# Side-chain choices in a minibinder for a peroxiredoxin

This site on thioredoxin-dependent peroxiredoxin poses a problem of mixed chemistry. Prolines, threonines and a cysteine cluster where a loop enters a helix, while nearby aromatic rings and a methionine lie among lysines and arginines. A binder must cover nonpolar surface without depriving polar groups of partners.

Target sequence: MTHLKEGDKAPDINAEDQNGNPIKLSDFKGKKVVLYFYPKDDTPGCTAEACNFRDNYQDLKDKGFELIGVSADTAAKHQKFATKYDLPFALIPDTEKEVIEAYGVWGLKKFMGREYDGIHRETFVIDEEGKIAKIYLKVKTKEATEQILADFS

Starting minibinder, 89 residues: GNETVDKVEAVKDIVKEALRKGIISKRIADSFLYRLNKIGRLAKKDSKRALRLLKKVAKPLARVLFIKSQGNDEHMKFIQDVIDWMNSL

Folding the sequences together gives this model.
Amino acid sequence: MTHLKEGDKAPDINAEDQNGNPIKLSDFKGKKVVLYFYPKDDTPGCTAEACNFRDNYQDLKDKGFELIGVSADTAAKHQKFATKYDLPFALIPDTEKEVIEAYGVWGLKKFMGREYDGIHRETFVIDEEGKIAKIYLKVKTKEATEQILADFS
Amino acid sequence: GNETVDKVEAVKDIVKEALRKGIISKRIADSFLYRLNKIGRLAKKDSKRALRLLKKVAKPLARVLFIKSQGNDEHMKFIQDVIDWMNSL
């Protein structure tokens, strides 16, 4: 669970997408950014979430949102994932977990009585001024866009 | 002690839970458990080789669980959690 709160300045991002294009958070001033974190490319929940965003991508763009996905997968794996599911948005290959840790989504998870570290599926909406407008700690993967747009009419 | 032995036991627990949930048959569960028991014994002698073999069993296990979970949201959630945990190996 992230340490960030609504109203906080969003941690800076200075990264690349899966194709090597630079991504700086400051470049999105004047637009809302949906920044979503997911555990791993091409897995059931992560695919459902990405496909929901894909299917609603134009509606999000029309409503002033940019969309960025983040996992620790390599750029090559992101390229395969985006090609396989026709994903039209940027995926940050955060292999060193710089963005993941800055947003506080790397942490303790429990499964079948065992503890391990991993990425929590959390989504942030960053407003036009670079502040966190909304945090989704429990993402409805099949309804991720709907969940967000319900709060941003 | 032996971290690889602990990991093998964790994968065996996943197989047993999948059986209890009705995701896989006893025949399928026994097939995976047989292989995992052999890997567990190897882990006491050569933990690096055992870990490599464990990861090779974990992939087909995940695939079988995915196929058998189709059409059941609770089972699909379980397989997602299994995959997430396996990535921590």
């Amino acid at each position: 669970m992230t340490h960030l709160k609504e109203g906080d300045k969003a941690p800076d991002i200075n990264a690349e997408d899966q194709n090597g294009n630079p991504i700086k958070l400051s470049d999105f001033k004047g637009k809302k950014v949906v920044l979503y974190f997911y555990p791993k490319d091409d897995t059931p929940g992560c695919t459902a979430e990405a496909c929901n965003f894909r299917d609603n991508y134009q509606d999000l763009k029309d409503k002033g949102f940019e969309l960025i996905g983040v996992s620790a997968d390599t750029a090559a794996k992101h390229q395969k994932f985006a090609t396989k599911y026709d994903l039209p948005f940027a995926l940050i290959p955060d292999t060193e977990k710089e963005v993941i840790e800055a947003y506080g989504v790397w942490g303790l998870k429990k499964f079948m009585g065992r503890e391990y570290d991993g990425i929590h599926r959390e989504t942030f909406v960053i407003d036009e001024e670079g502040k966190i407008a909304k945090i989704y700690l429990k993402v409805k993967t099949k309804e991720a866009t709907e969940q967000i747009l319900a709060d941003f009419s | 002690g032996n971290e690889t032995v602990d990991k093998v036991e964790a994968v065996k627990d996943i197989v047993k839970e999948a059986l209890r949930k009705g995701i896989i048959s006893k025949r399928i569960a026994d097939s995976f458990l047989y292989r995992l028991n052999k890997i567990g014994r190897l882990a006491k002698k050569d933990s690096k080789r055992a870990l490599r073999l464990l990861k090779k069993v974990a992939k087909p296990l995940a695939r079988v669980l995915f196929i058998k979970s189709q059409g059941n949201d609770e089972h699909m959630k379980f397989i997602q959690d299994v995959i997430d945990w396996m990535n921590s190996l």

Every structure here is computed, so each effect on binding is a prediction rather than a measurement. Each trial is compared with the parent sequence, the best design up to that point. All substitutions are in the binder, and target residues are labeled as such.

## 1. A10E and D81I

Together, A10E and D81I are expected to hurt badly. In the parent sequence, A10 on helix 1 rests against target R114, and D81 on helix 4 against target F111. The variant cannot be placed reliably on the target, and neither substitution can be singled out.

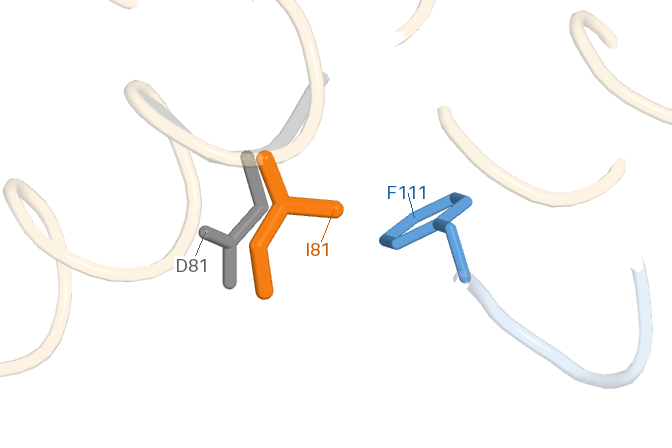
D81I beside target F111, with the old side chain gray, the new one orange and target residues blue. Dashes in these pictures mark polar contacts in a single prediction; only those that persist from model to model count as bonds in the text.

## 2. F78G

F78G is predicted to be very harmful. F78, on helix 4, lies against target F111 and M112, and without it no dependable binding geometry emerges. Glycine removes the ring and favors helices poorly, so both packing and helix stability may suffer.

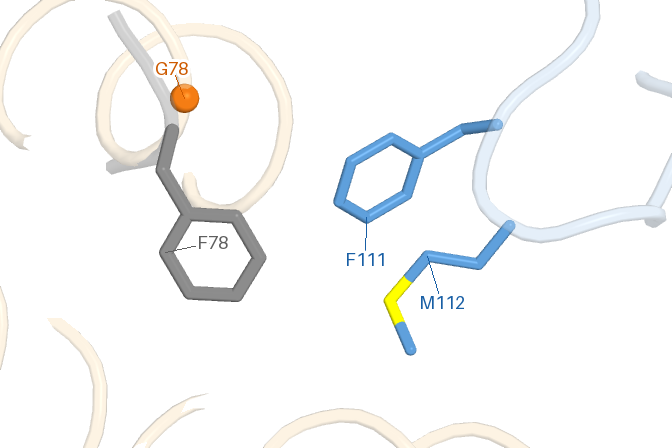
F78G overlaid on the parent pose, with target F111 and M112.

## 3. F78L and V82R

Pairing F78L with V82R is expected to hurt severely. L78 keeps no consistent target contact, while R82 on helix 4 still meets target F111. The binder shifts, losing D73's salt bridge to target K142, M76's contact with target P44 and Q80's hydrogen bond to the target G45 backbone. Local changes can thus disturb distant contacts.

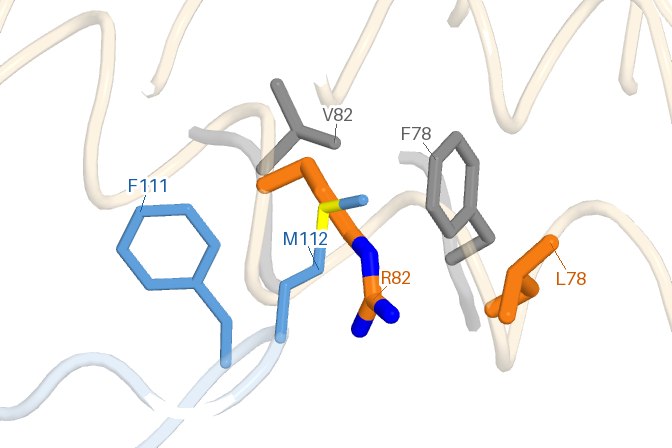
V82R and F78L near target F111 and M112, with the old binder overlaid on the new pose.

## 4. F78I and N87L

F78I with N87L is predicted to be strongly harmful. The pair replaces the ring that meets target F111 and M112 and the helix 4 amide that touches target K40. The modeled placement is too uncertain to show what the new side chains do.

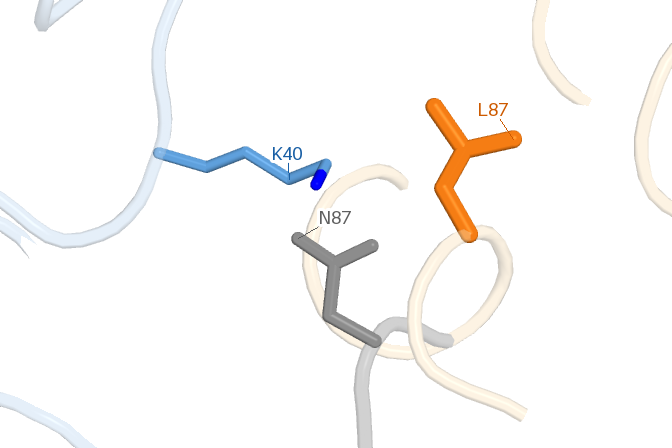
N87L overlaid on the parent pose, beside target K40.

## 5. F78Y and D81T

F78Y and D81T are expected to hurt considerably. Both original residues contact target F111, and the variant has no trustworthy pose. Tyrosine's hydroxyl may be awkward to bury, or β-branched threonine may weaken helix 4.

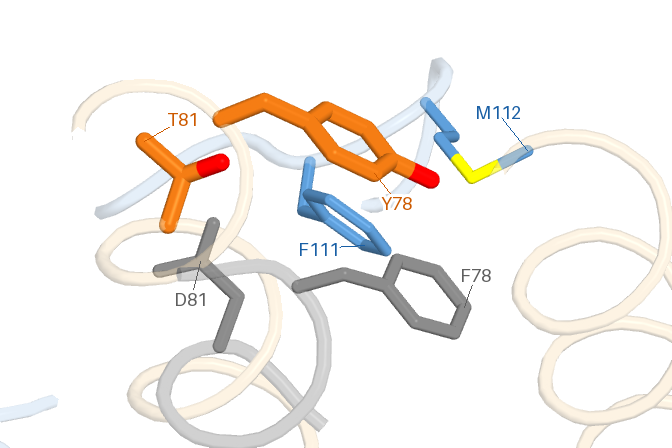
D81T and F78Y with target F111 and M112.

## 6. E9D and I14V

The helix 1 pair E9D and I14V is predicted to be harmless but brings no gain, so the parent sequence stays. Position 9 only grazes target R114 with either acid. I14 sits against target F111, whereas the shorter V14 just brushes target F111 and M112, suggesting some tolerance for looser packing here.

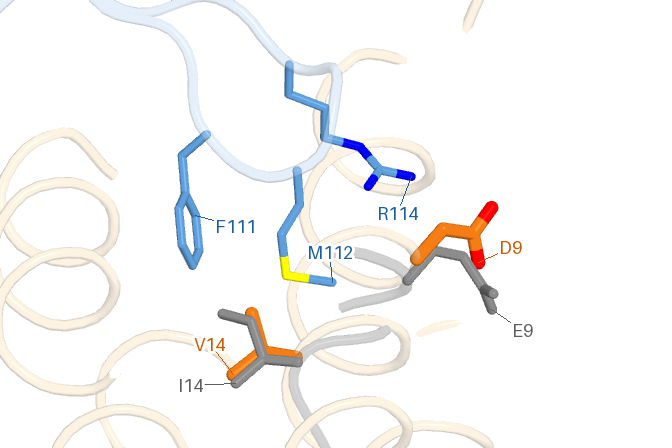
I14V and E9D with target F111, M112 and R114.

## 7. I83T

On its own, I83T is expected to hurt greatly. I83 on helix 4 covers target T43 and P44. Threonine retains only the first contact, and D73's salt bridge to target K142 also disappears. A smaller, more polar side chain probably suits the nonpolar proline ring poorly.

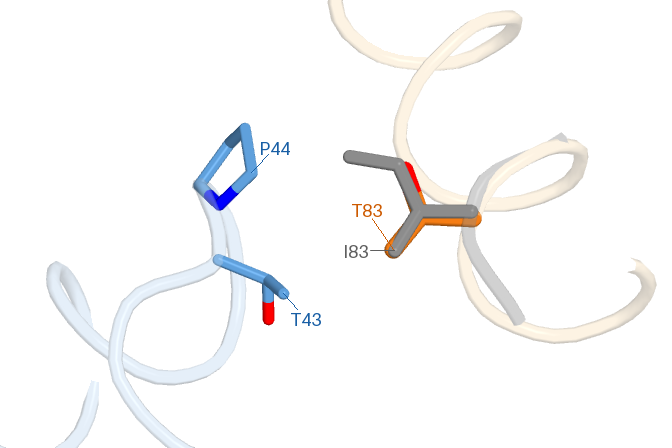
I83T beside target T43 and P44.

## 8. D81T and S88A

Combining D81T and S88A is predicted to be highly harmful. D81 originally meets target F111, and S88, at the end of helix 4, meets target Y116. No reliable complex emerges. Trial 5 also contains D81T, which casts suspicion on it without isolating it.

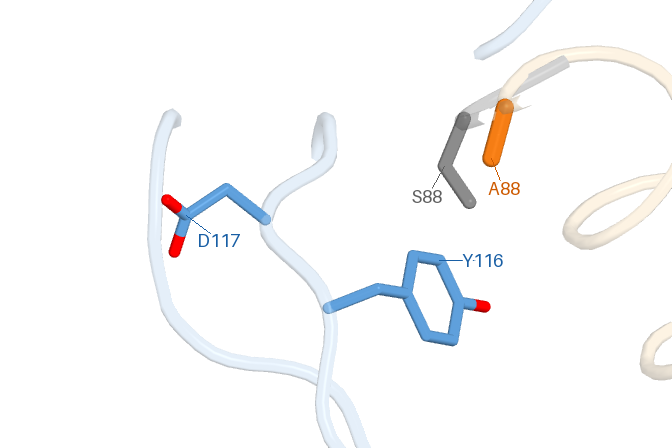
S88A overlaid on the parent pose, with target Y116 and D117.

## 9. D13P and F78Y

D13P plus F78Y is expected to hurt sharply. In the parent sequence, D13 forms a salt bridge with target R114 and F78 meets target F111 and M112; the variant's contacts are uncertain. Proline removes the charge and may distort helix 1, though tyrosine could also be responsible.

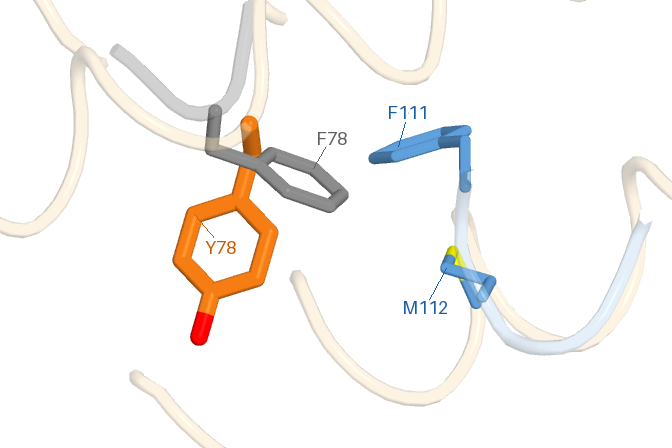
F78Y overlaid on the parent pose, with target F111 and M112.

## 10. Q80V and W85M

On helix 4, Q80V and W85M are predicted to be very harmful. Q80 hydrogen-bonds to target T43 and the target G45 backbone, while W85 lies against target F111 and Y116. The variant cannot be positioned with confidence. Valine's side chain cannot hydrogen-bond and methionine lacks a broad aromatic face, so either loss could matter.

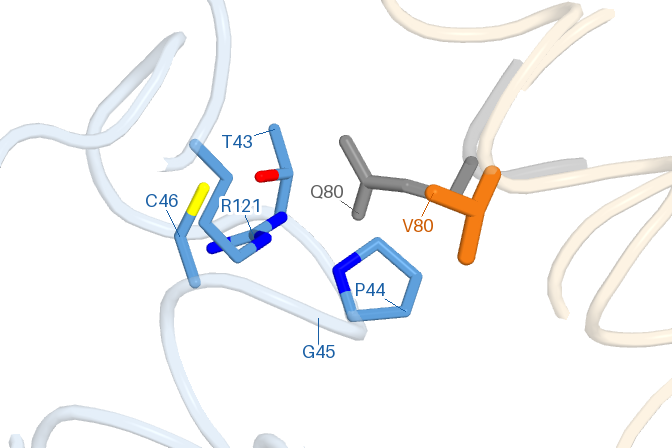
Q80V overlaid on the parent pose, with target T43, P44, G45, C46 and R121.

## 11. F66W and D81E

Together, F66W and D81E are expected to help, and both enter the parent sequence. On helix 3, F66 touches target P44, while W66 reaches target T43 as well. Position 81 contacts target F111 with either acid. Wider coverage by the larger ring is a plausible explanation, but the two effects are not separated.

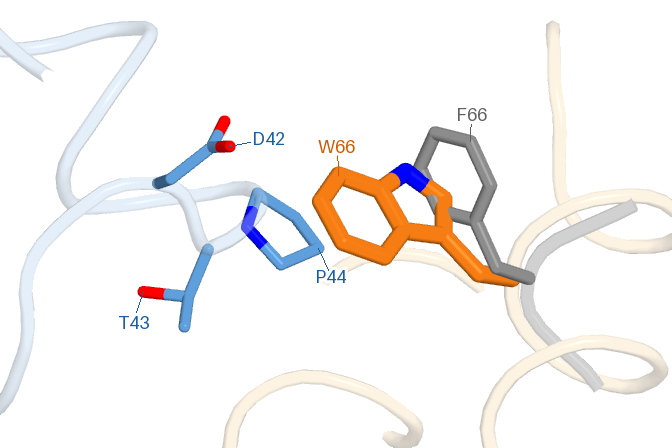
F66W with target D42, T43 and P44.

## 12. E81D and V82A

E81D with V82A is predicted to be helpful, so the parent sequence now carries W66 and A82, with aspartate restored at 81. Both substituted positions still touch target F111. Elsewhere, W66 gains target D42 and T47, D73 settles against target K142, and N87 leaves target K40. Alanine, small and favorable in helices, may let the binder seat better, although the return to aspartate could contribute.

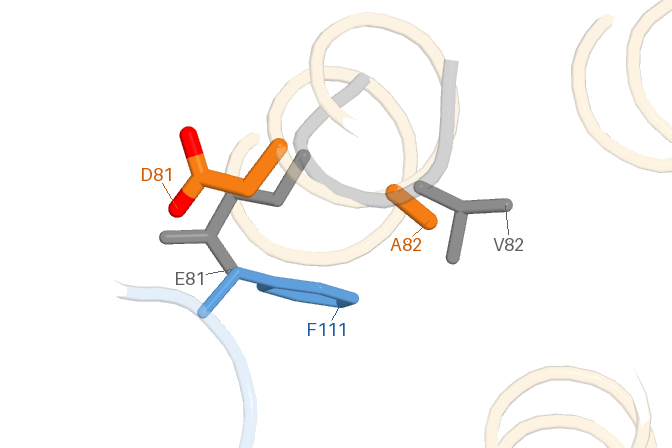
E81D and V82A beside target F111.

## 13. A10Y and I14M

A10Y and I14M are expected to hurt badly. Where A10 meets only target R114, Y10 also contacts target F111 and M112 and hydrogen-bonds to the target F111 backbone. M14 keeps target F111 and adds target M112. However, D13 loses its salt bridge to target R114, and W85 loses target F111. The new contacts on helix 1 seem to displace more valuable ones.

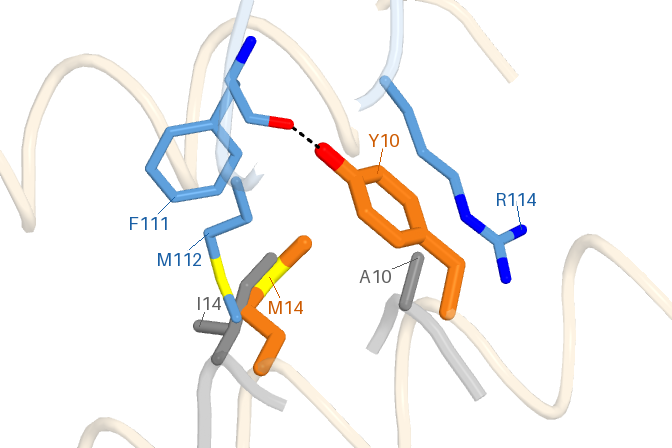
A10Y and I14M with target F111, M112 and R114.

## 14. F78I and D84V

The combination of F78I and D84V is predicted to be harmful. I78 loses the ring's steady contact with target F111. On helix 4, V84 keeps target P39 and adds target T43, but cannot replace D84's salt bridge to target K109. Q80 also loses its hydrogen bonds to target T43 and G45, so both nonpolar and polar losses may count.

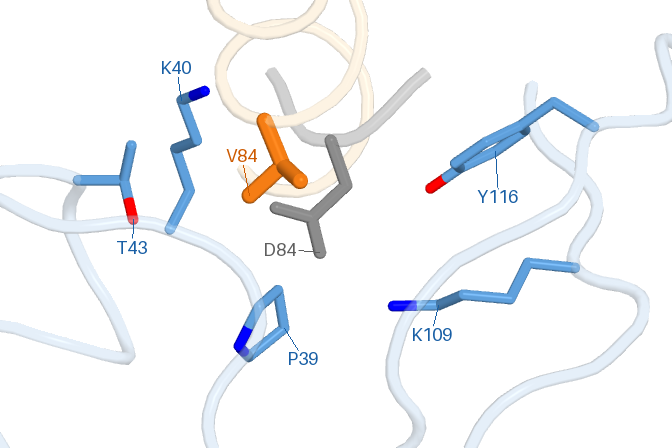
D84V with target P39, K40, T43, K109 and Y116.

## 15. D6R and D84H

D6R alongside D84H is expected to hurt. Position 6 on helix 1 only skims target R114 before and after. H84 touches target P39 and T43 but gives up the salt bridge to target K109, and Q80 loses hydrogen bonds to target T43 and the target C46 backbone. The resemblance to trial 14 suggests that D84 supports this polar network, though neither trial changes it alone.

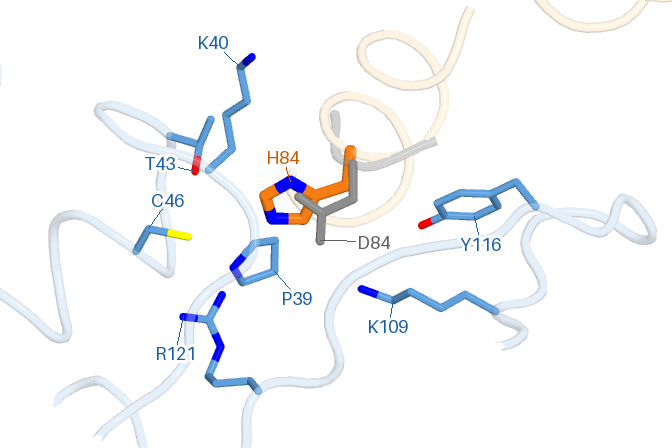
D84H with target P39, K40, T43, C46, K109, Y116 and R121.

## 16. W66H and I83V

W66H and I83V are predicted to be harmful. H66 keeps target T43 and P44 and hydrogen-bonds to the target D42 backbone, but lacks tryptophan's packing against target D42 and T47. V83 keeps target T43 and loses target P44, as threonine does in trial 7. The new hydrogen bond apparently cannot repay the lost coverage.

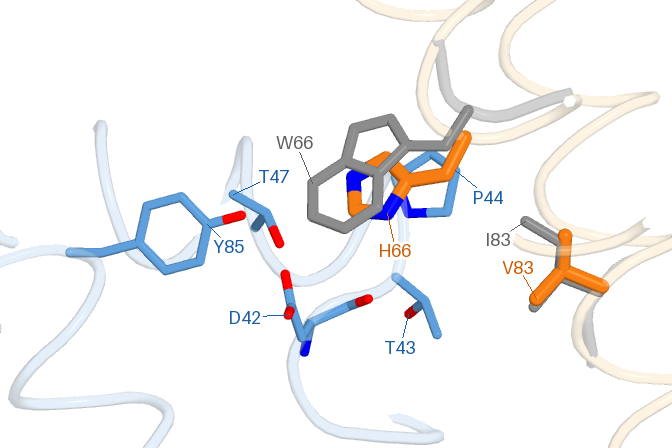
W66H and I83V with target residues D42, T43, P44, T47 and Y85.

## 17. A10G

A10G is expected to help and joins the parent sequence. Glycine makes only glancing contact with target R114, where alanine rests against it. In exchange, D6 forms a salt bridge with that arginine, W85 also reaches it, and D13 gains target M112. Removing the methyl group may make room for these interactions, consistent with the poor showing of the pairs containing the larger E10 or Y10.

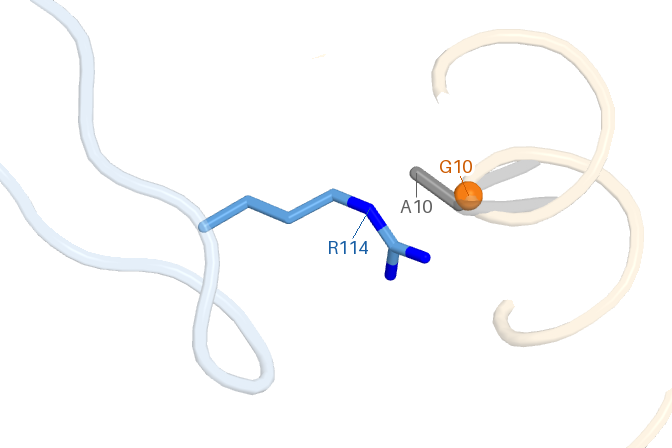
A10G beside target R114.

## The resulting design

The best design overall comes from trial 17. It differs from the start by A10G, F66W and V82A, which together are expected to help binding greatly, and its interface is modeled with confidence.

Final sequence: GNETVDKVEGVKDIVKEALRKGIISKRIADSFLYRLNKIGRLAKKDSKRALRLLKKVAKPLARVLWIKSQGNDEHMKFIQDAIDWMNSL

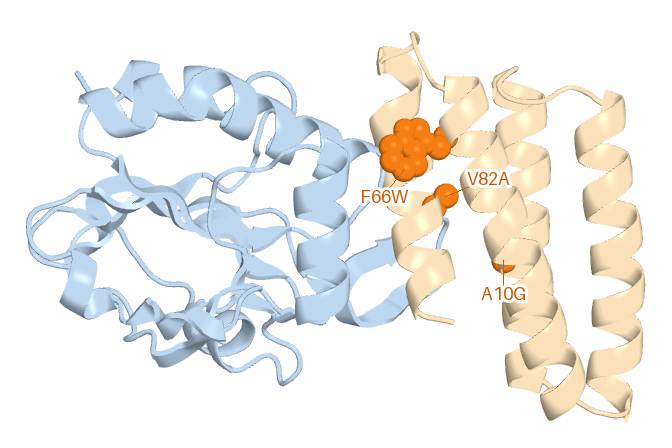
The whole final complex, with the target pale blue, the binder pale orange and side chains that differ from the start as orange spheres.

## What this target wants

The predictions favor covering two patches, chiefly with helix 4. Around target T43 and P44, they favor a broad aromatic ring at binder position 66 and nonpolar bulk from I83, with M76 alongside. Around target F111, they favor phenylalanine at 78, accompanied by an aromatic W85, an acid at 81 and a small A82.

The favored polar contacts are Q80's hydrogen bonds to target T43 and G45, and acids facing positive charges: D84 with target K109, D73 with target K142, and D6 and D13 with target R114. Glycine at 10 appears to leave that arginine room.

Single substitutions give the clearest evidence, at positions 10, 78 and 83; the other preferences rest on paired changes or modeled contacts. The predictions argue against replacing F78, shrinking I83, removing the charge at 81 or 84, and adding bulk at 10 or 82, especially where a new contact costs an existing salt bridge or hydrogen bond.